Designing an antibody Fv against a phage head closure protein

Target, the phage head closure protein from Bacillota: MRAADTVYFVVKGEDTYNDDTGCYESKEAVKTAASALVTDTGMERMNLLYGGINQKAKTIRLNSQYAEKFDYIEIDGQEYQVDMVRKYRHKMTIEVSGL

Starting Fv, numbered sequentially along each chain: VH: EVQLQQSGAELVKPGASVKLSCKASGYTSTDYLMYWVKQRPGQGPEWIGEIYPSDGDTKFNEKFKSKATLTVDKSSSTAYIQLSSLTSEDSAVYYCSSVYEDDETGDLIFYWGQGTTLTVSS VL: DVVMTQTPKFLLVSAGDRVTITCKASQSVYKGVAWYQQKPGQSPKLLIYYASTRHTGVPDRFTGSGYGTDFTFTISAVQAEDLAVYFCQQVNDDPFTFGGGTKLEIK

A model of the two together, with the target as the first chain:
């Protein structure tokens, strides 16, 4: 499988109180890039996962397994929640839908 | 279309070894994963280990690492599990189950053999 | 490895009763849970996959739900033919491990 796309595994930043400003400040999210193949989720797959059409659904395939914890995935500036992950052998498939 | 045919029931004495077989048919390639599970009455399956028929690579549950040996004969499309140093605790039904990833959907498809009953009795 | 903790281990119910079985995963498996029915002397039969999607031909009385670590399987009105062992399987991380099973008996 050739991985031509870039996806970002995102860990949300924590809100912290700034004593100098008297305000809460959000820490920047930490994003980790990975090479992947990103496709629109096929019709049969959408029916299995969602019971119908989900136009924001994507299927992400990686040639290696991503081991770190993360909160969501970003593709081309768009945020996606994870609906399913499959890890076996040396590869990983992730099913996501738009936030 | 896809079928897993397991060998017949075995009655063996404690301390012996036994080799159980699982013949796969209906596949167009060897790019699938073969699971072996142990199941006692009224319980869910317990994963023993797995083998990739394409290259013979294996992975085991630590509980069974010294008990079970997994092999494959690619020419006959047959997977084997050998259980050694048998005790009454090894009495169970043993299943093979193949795991195949559908290229179009990405789904994992599980096929099950009919099971082999192993009875270890003195 | 992901540990699937299934409860209860045994249920004795009357026809028409509602049955609820739970599986808890030791780490998030998202929607990656399947539920099986295994009648005496038979191989497991897939009922539900991806937590909530019924396999083709499975009656409506069988339902599933969950995401993450907590999963529920329900039989809305048990029939005599539902006597079986039921178990979950996570299909997220290889090895794709199983719950301990629930033996369902009908009075």
């Amino acid at each position: 499988m050739r991985a031509a796309d870039t996806v970002y595994f995102v860990v949300k930043g924590e809100d912290t109180y700034n004593d100098d400003t008297g305000c809460y400040e959000s820490k920047e999210a930490v994003k980790t890039a990975a090479s992947a193949l990103v496709t629109d989720t096929g019709m049969e797959r959408m029916n299995l996962l969602y019971g119908g059409i989900n136009q924001k659904a994507k299927t992400i395939r990686l040639n290696s397994q991503y081991a770190e914890k993360f909160d969501y995935i970003e593709i081309d500036g768009q945020e996606y929640q994870v609906d399913m992950v499959r890890k076996y052998r040396h590869k990983m498939t992730i099913e996501v839908s738009g936030l | 279309e896809v079928q897993l045919q397991q060998s017949g029931a075995e009655l063996v004495k404690p301390g012996a070894s036994v080799k159980l077989s699982c013949k796969a048919s209906g596949y167009t390639s060897t790019d699938y994963l073969m699971y072996w599970v142990k199941q006692r009455p009224g319980q869910g399956p317990e994963w023993i280990g797995e083998i990739y028929p394409s290259d013979g690579d294996t992975k085991f549950n630590e509980k069974f690492k010294s008990k079970a040996t997994l092999t494959v004969d690619k020419s006959s499309s047959t997977a084997y599990i050998q259980l050694s140093s048998l005790t009454s605790e090894d009495s169970a039904v043993y299943y093979c189950s193949s795991v195949y990833e559908d290229d179009e959907t990405g789904d994992l498809i599980f096929y099950w053999g009919q099971g082999t009953t192993l009875t270890v009795s003195s | 490895d992901v540990v699937m903790t299934q409860t209860p281990k045994f249920l004795l119910v009357s026809a028409g009763d509602r049955v609820t079985i739970t599986c808890k995963a030791s780490q998030s498996v998202y929607k990656g849970v399947a539920w099986y029915q295994q009648k005496p002397g038979q191989s497991p039969k897939l009922l539900i996959y991806y937590a909530s999607t019924r396999h083709t031909g499975v009656p409506d009385r069988f339902t599933g739900s969950g995401y993450g670590t907590d999963f529920t399987f329900t039989i809305s009105a048990v029939q005599a033919e539902d006597l079986a062992v039921y178990f979950c399987q996570q299909v997220n991380d290889d090895p794709f491990t199983f719950g301990g099973g629930t033996k369902l008996e009908i009075k």

All structures and binding effects described here are computed, not measured.

1. Problem: Is light-chain Y30K with A51G a predicted gain of affinity? Solution: No, predicted affinity falls sharply, and the incumbent (the best design so far) stays. Y30 in CDR-L1 rests against target V82 and V85, while A51 has no steady contact. Lysine may suit those greasy valines poorly, but the variant has no reliable pose to check.

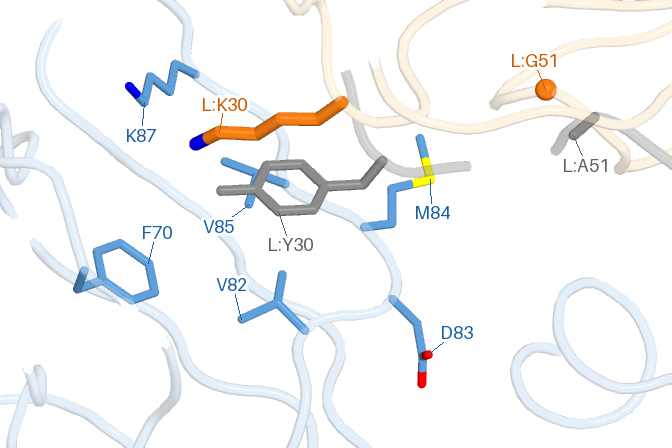
Light-chain Y30K and A51G overlaid on the earlier pose near target V82 and V85, with old side chains gray, new ones orange and target residues blue. Only one of the repeated predictions is pictured each time, with dashes for its possible hydrogen bonds; the text goes by what most predictions agree on, which may be fewer bonds.

2. Problem: Should we expect heavy-chain L108Q with light-chain G32D to boost binding? Solution: No, expect little change, so the incumbent stays. In CDR-H3, Q108 gives up leucine's packing on target Y88 and adds a hydrogen bond to target R86. D32 presses on target M84, which glycine only grazed. Gains and losses may cancel.

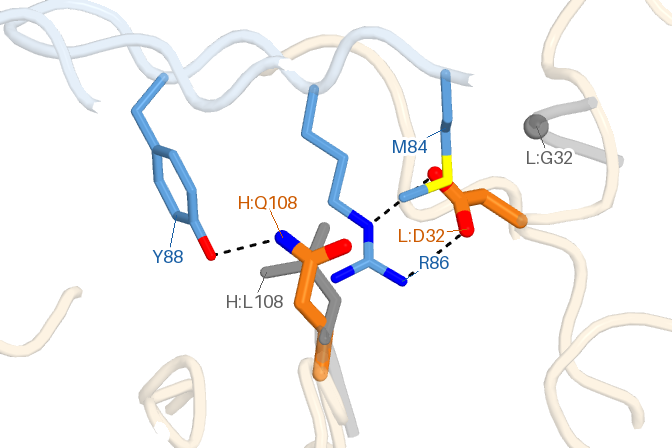
Heavy-chain L108Q and light-chain G32D with target M84, R86 and Y88.

3. Problem: Is light-chain Y30M with Y50I positive, negative or null for affinity? Solution: Negative, the prediction says, and both are dropped. Light-chain Y50 in CDR-L2 lies against target R45, L48, L49 and M84 and hydrogen-bonds to R45. No dependable pose emerges, but losing two broad aromatic surfaces is a plausible cost.

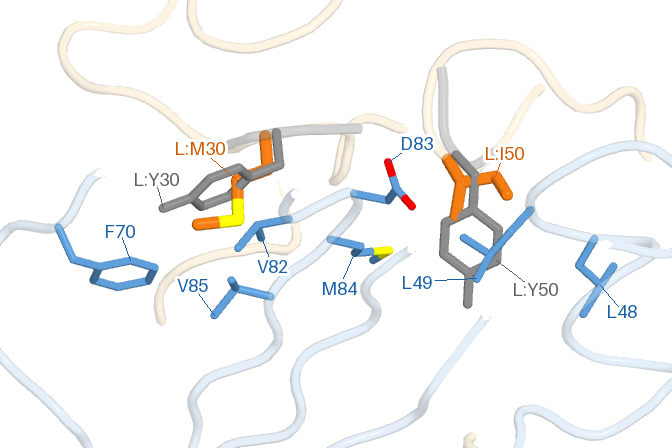
Light-chain Y30M and Y50I overlaid on the earlier pose near target L48, L49, V82 and V85.

4. Problem: Does heavy-chain D57F strengthen binding? Solution: No, modelled binding gets weaker, and the incumbent holds. D57 in CDR-H2 has no steady target contact and the variant's pose is uncertain, so contacts do not explain the decline.

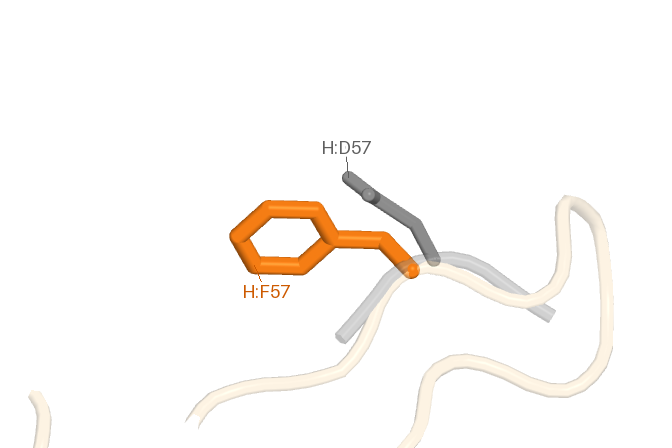
Heavy-chain D57F, with no target residue close enough to draw.

5. Problem: What do light-chain Y50M and N92L do to target engagement? Solution: Engagement is predicted to weaken, so neither is kept. N92 in CDR-L3 sits against target V85 and pairs backbones with target K87. Leucine might fit poorly there, or methionine might not replace the Y50 ring; without a trustworthy pose, both remain guesses.

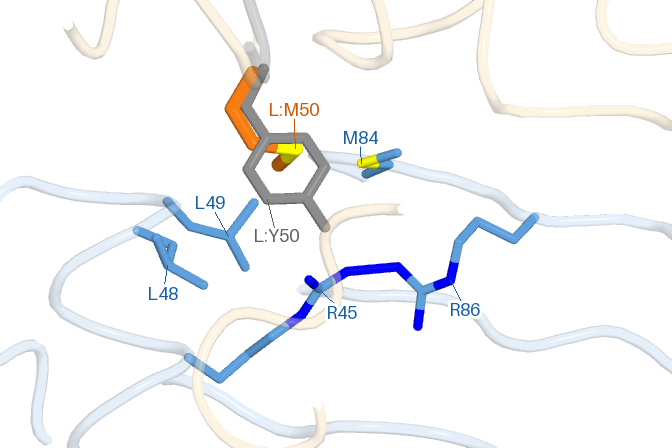
Light-chain Y50M overlaid on the earlier pose near target R45, L48, L49 and M84.

6. Problem: Is light-chain K31H with T53W a predicted gain of affinity? Solution: No, computed affinity is about unchanged, and the incumbent remains. W53 spreads beyond target L48 onto N47 and L49. H31 hydrogen-bonds to the target D83 backbone but loses lysine's bond to the L49 backbone, perhaps offsetting the extra surface.

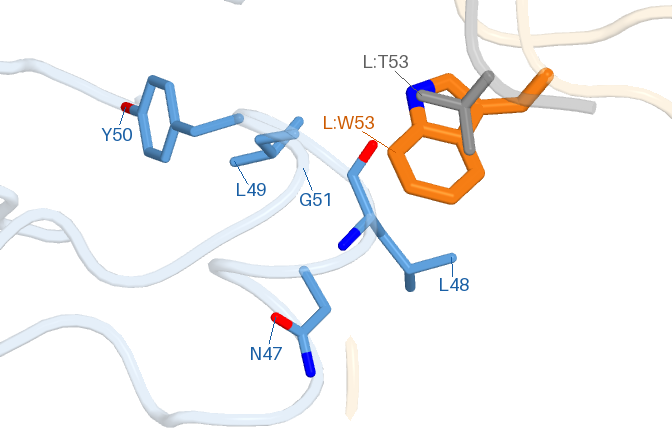
Light-chain T53W with target N47, L48 and L49.

7. Problem: Should we expect heavy-chain D57F with light-chain N92T to boost binding? Solution: Yes, expect a large boost; this becomes the incumbent. T92 preserves asparagine's contacts and adds a hydrogen bond to the target V85 backbone, while F57 makes no steady contact. Since D57F alone lost in round 4, N92T makes the difference in this background, perhaps by fitting more snugly against the target strand.

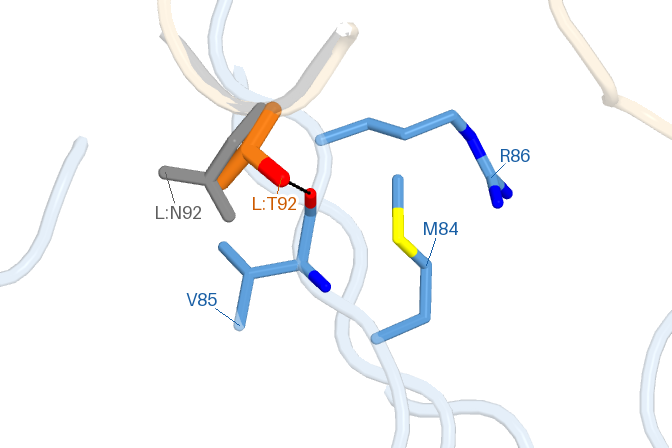
Light-chain N92T with target M84, V85 and R86.

8. Problem: Is light-chain V91L with D94G positive, negative or null for affinity? Solution: Negative in the model, so the incumbent stays. L91, like valine, only brushes the target. G94 loses aspartate's packing on target Y88 and its backbone bond to K87, and light-chain T92 loses its hydrogen bonds too. A more flexible CDR-L3 may hold the strand less well.

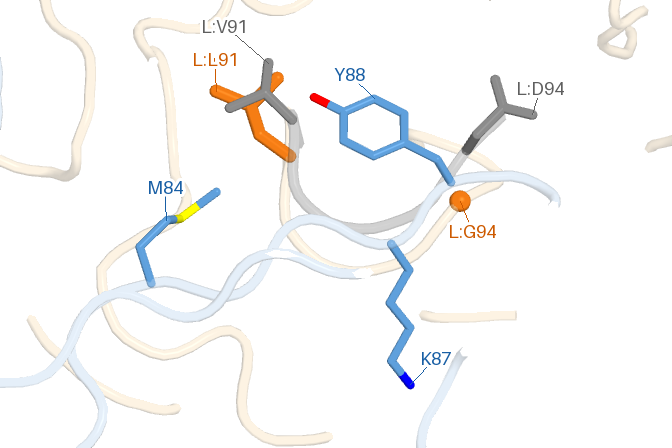
Light-chain V91L and D94G with target M84, K87 and Y88.

9. Problem: Do heavy-chain G106T and L108H strengthen binding? Solution: No, predicted binding stays about the same, and the pair is set aside. T106 loses glycine's backbone bond to target R86. H108 still touches R86 but no longer Y88. Heavy-chain F57 now reaches target R89, which may compensate.

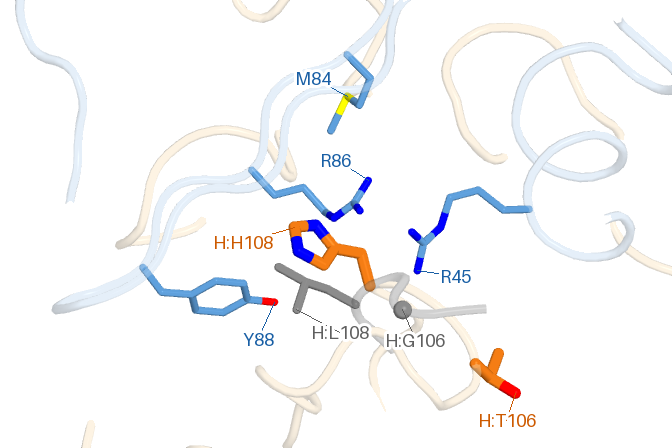
Heavy-chain G106T and L108H with target R45, R86 and Y88.

10. Problem: What do light-chain G32V and Y50L do to target engagement? Solution: Predicted engagement is much weaker, and the incumbent stands. V32 gains packing on target M84, but L50 touches only target L48, giving up L49, M84 and the tyrosine's hydrogen bond, which in the incumbent goes to R86. Leucine seems too small to span this patch, though V32 may share the blame.

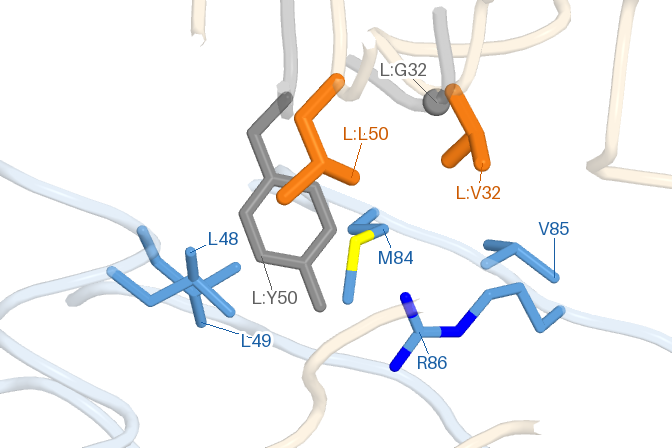
Light-chain G32V and Y50L with target L48, L49, M84 and R86.

11. Problem: Is heavy-chain E101I a predicted gain of affinity? Solution: No, modelled affinity barely moves, so E101 stays. This CDR-H3 position trades a hydrogen bond to target Y88 for packing against it. The tyrosine apparently accepts either a polar or a greasy neighbour.

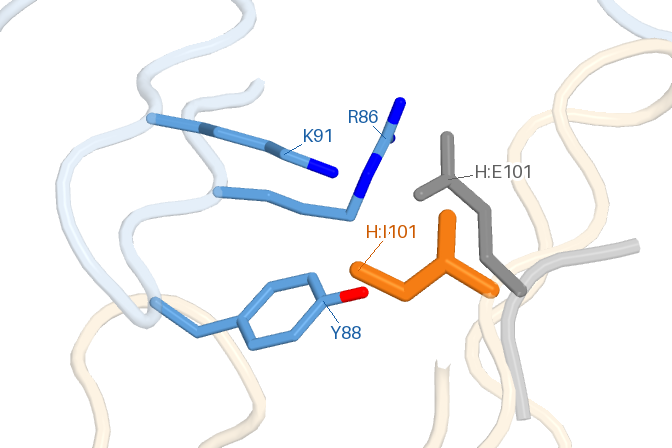
Heavy-chain E101I with target R86, Y88 and K91.

12. Problem: Should we expect heavy-chain G106T alone to boost binding? Solution: Yes, a boost is predicted, giving a new incumbent. T106 loses the backbone bond to target R86 and has no steady contact, while light-chain F96 now leans on R86. Direct contacts do not explain the gain; threonine may restrain CDR-H3. By comparison, L108H seems to have masked this benefit in round 9.

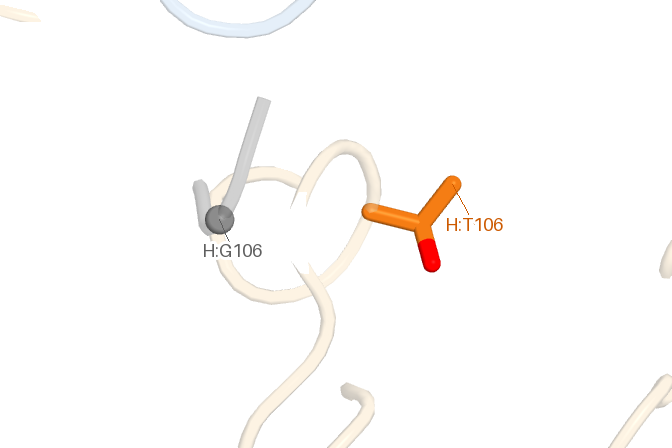
Heavy-chain G106T, with the old binder overlaid on the new pose and no target residue close enough to draw.

13. Problem: Is heavy-chain L108I with light-chain T92G positive, negative or null for affinity? Solution: Positive by prediction, and both join the incumbent. I108 lies against target R86, whereas leucine had shifted to L48. G92 keeps only the backbone bond to target K87, so threonine's grip on V85 appears dispensable. Light-chain Y30 also reaches target M84. Neither edit can be credited alone.

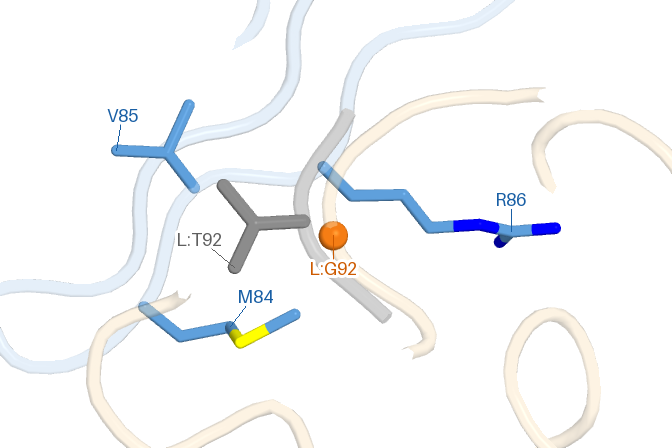
Light-chain T92G with target M84, V85 and R86.

14. Problem: Do heavy-chain E101I and I108H strengthen binding? Solution: No, computed binding is about level, and the incumbent is retained. I101 gives up the salt bridge that glutamate now makes with target R89, but keeps its packing on Y88 and adds a backbone bond there. H108 loses contact with target R86, apparently at little net cost.

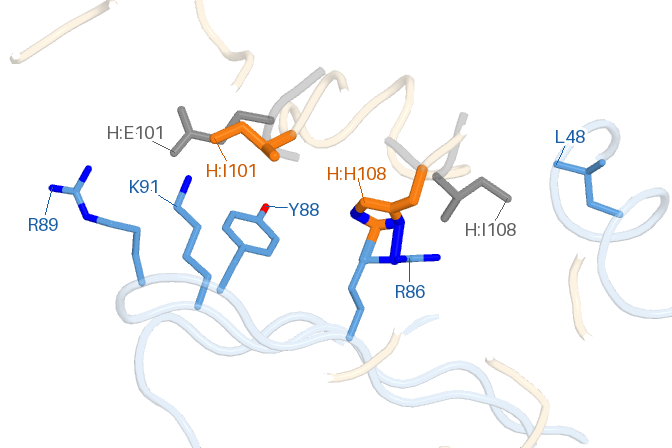
Heavy-chain E101I and I108H with target R86, Y88 and R89.

15. Problem: What does heavy-chain D55F do to target engagement? Solution: Expect much weaker engagement; the incumbent stays. F55 in CDR-H2 exchanges a salt bridge with target R89 for packing on H90, and heavy-chain E101 loses its R89 bridge as well. That arginine likely needs an acidic partner. Round 2 also lost the D55 bridge, but there heavy-chain E50 and D57 took over.

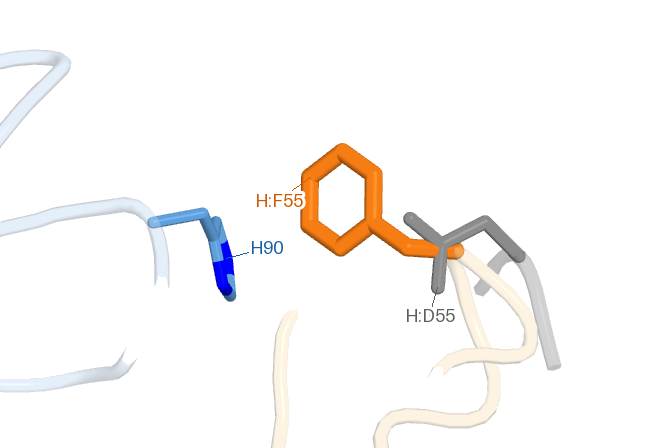
Heavy-chain D55F beside target H90, with the old binder overlaid on the new pose.

16. Problem: Is heavy-chain Y100H with light-chain Y50L a predicted gain of affinity? Solution: No, predicted affinity drops steeply, and both are discarded. H100 loses tyrosine's faint touch on target R86. L50 retains target L48 and L49 but not M84, and light-chain T53 lets go of L48. This again suggests that the Y50 ring supports the patch, though the edits are not separated.

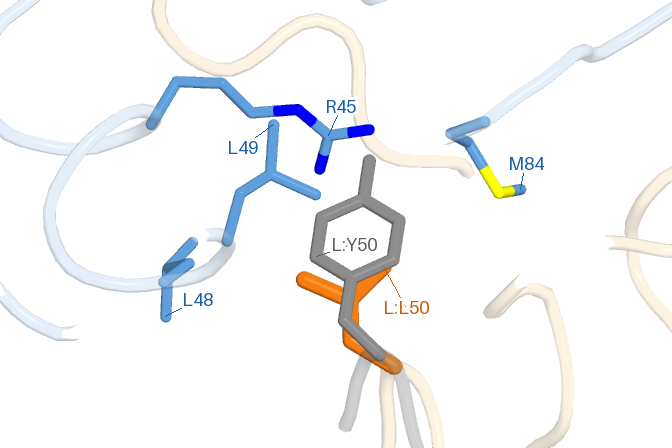
Light-chain Y50L with target R45, L48, L49 and M84.

The best design is the round 13 incumbent, carrying heavy-chain D57F, G106T and L108I and light-chain N92G. It has a confident modelled interface and is predicted to bind far better than the start.

Final Fv: VH: EVQLQQSGAELVKPGASVKLSCKASGYTSTDYLMYWVKQRPGQGPEWIGEIYPSDGFTKFNEKFKSKATLTVDKSSSTAYIQLSSLTSEDSAVYYCSSVYEDDETTDIIFYWGQGTTLTVSS VL: DVVMTQTPKFLLVSAGDRVTITCKASQSVYKGVAWYQQKPGQSPKLLIYYASTRHTGVPDRFTGSGYGTDFTFTISAVQAEDLAVYFCQQVGDDPFTFGGGTKLEIK

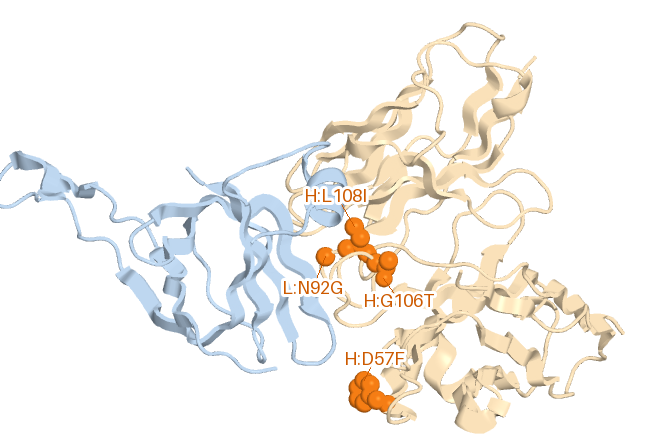
The final complex, with the target pale blue, the binder pale orange and side chains that differ from the start as orange spheres.

What does this target want? The predictions favor aromatic cover for its hydrophobic surface: light-chain Y50 over target L48, L49 and M84, and light-chain Y30 over target V82 through V85. Every variant replacing either tyrosine fares worse, though always alongside another edit. Along the target strand, they favor backbone pairing, from light-chain K31 to target D83 and from light-chain 92 and D94 to target K87, with a small threonine or glycine at 92.

The target's basic residues are best met by acids: heavy-chain D55 at R89, heavy-chain D107 at R45 and R86, and light-chain D93 at K87. In CDR-H3, the predictions prefer threonine to glycine at 106, while 101 and 108 are more forgiving. They argue against stripping the light-chain tyrosines, loosening CDR-L3 around D94, or leaving target R89 without an acidic partner.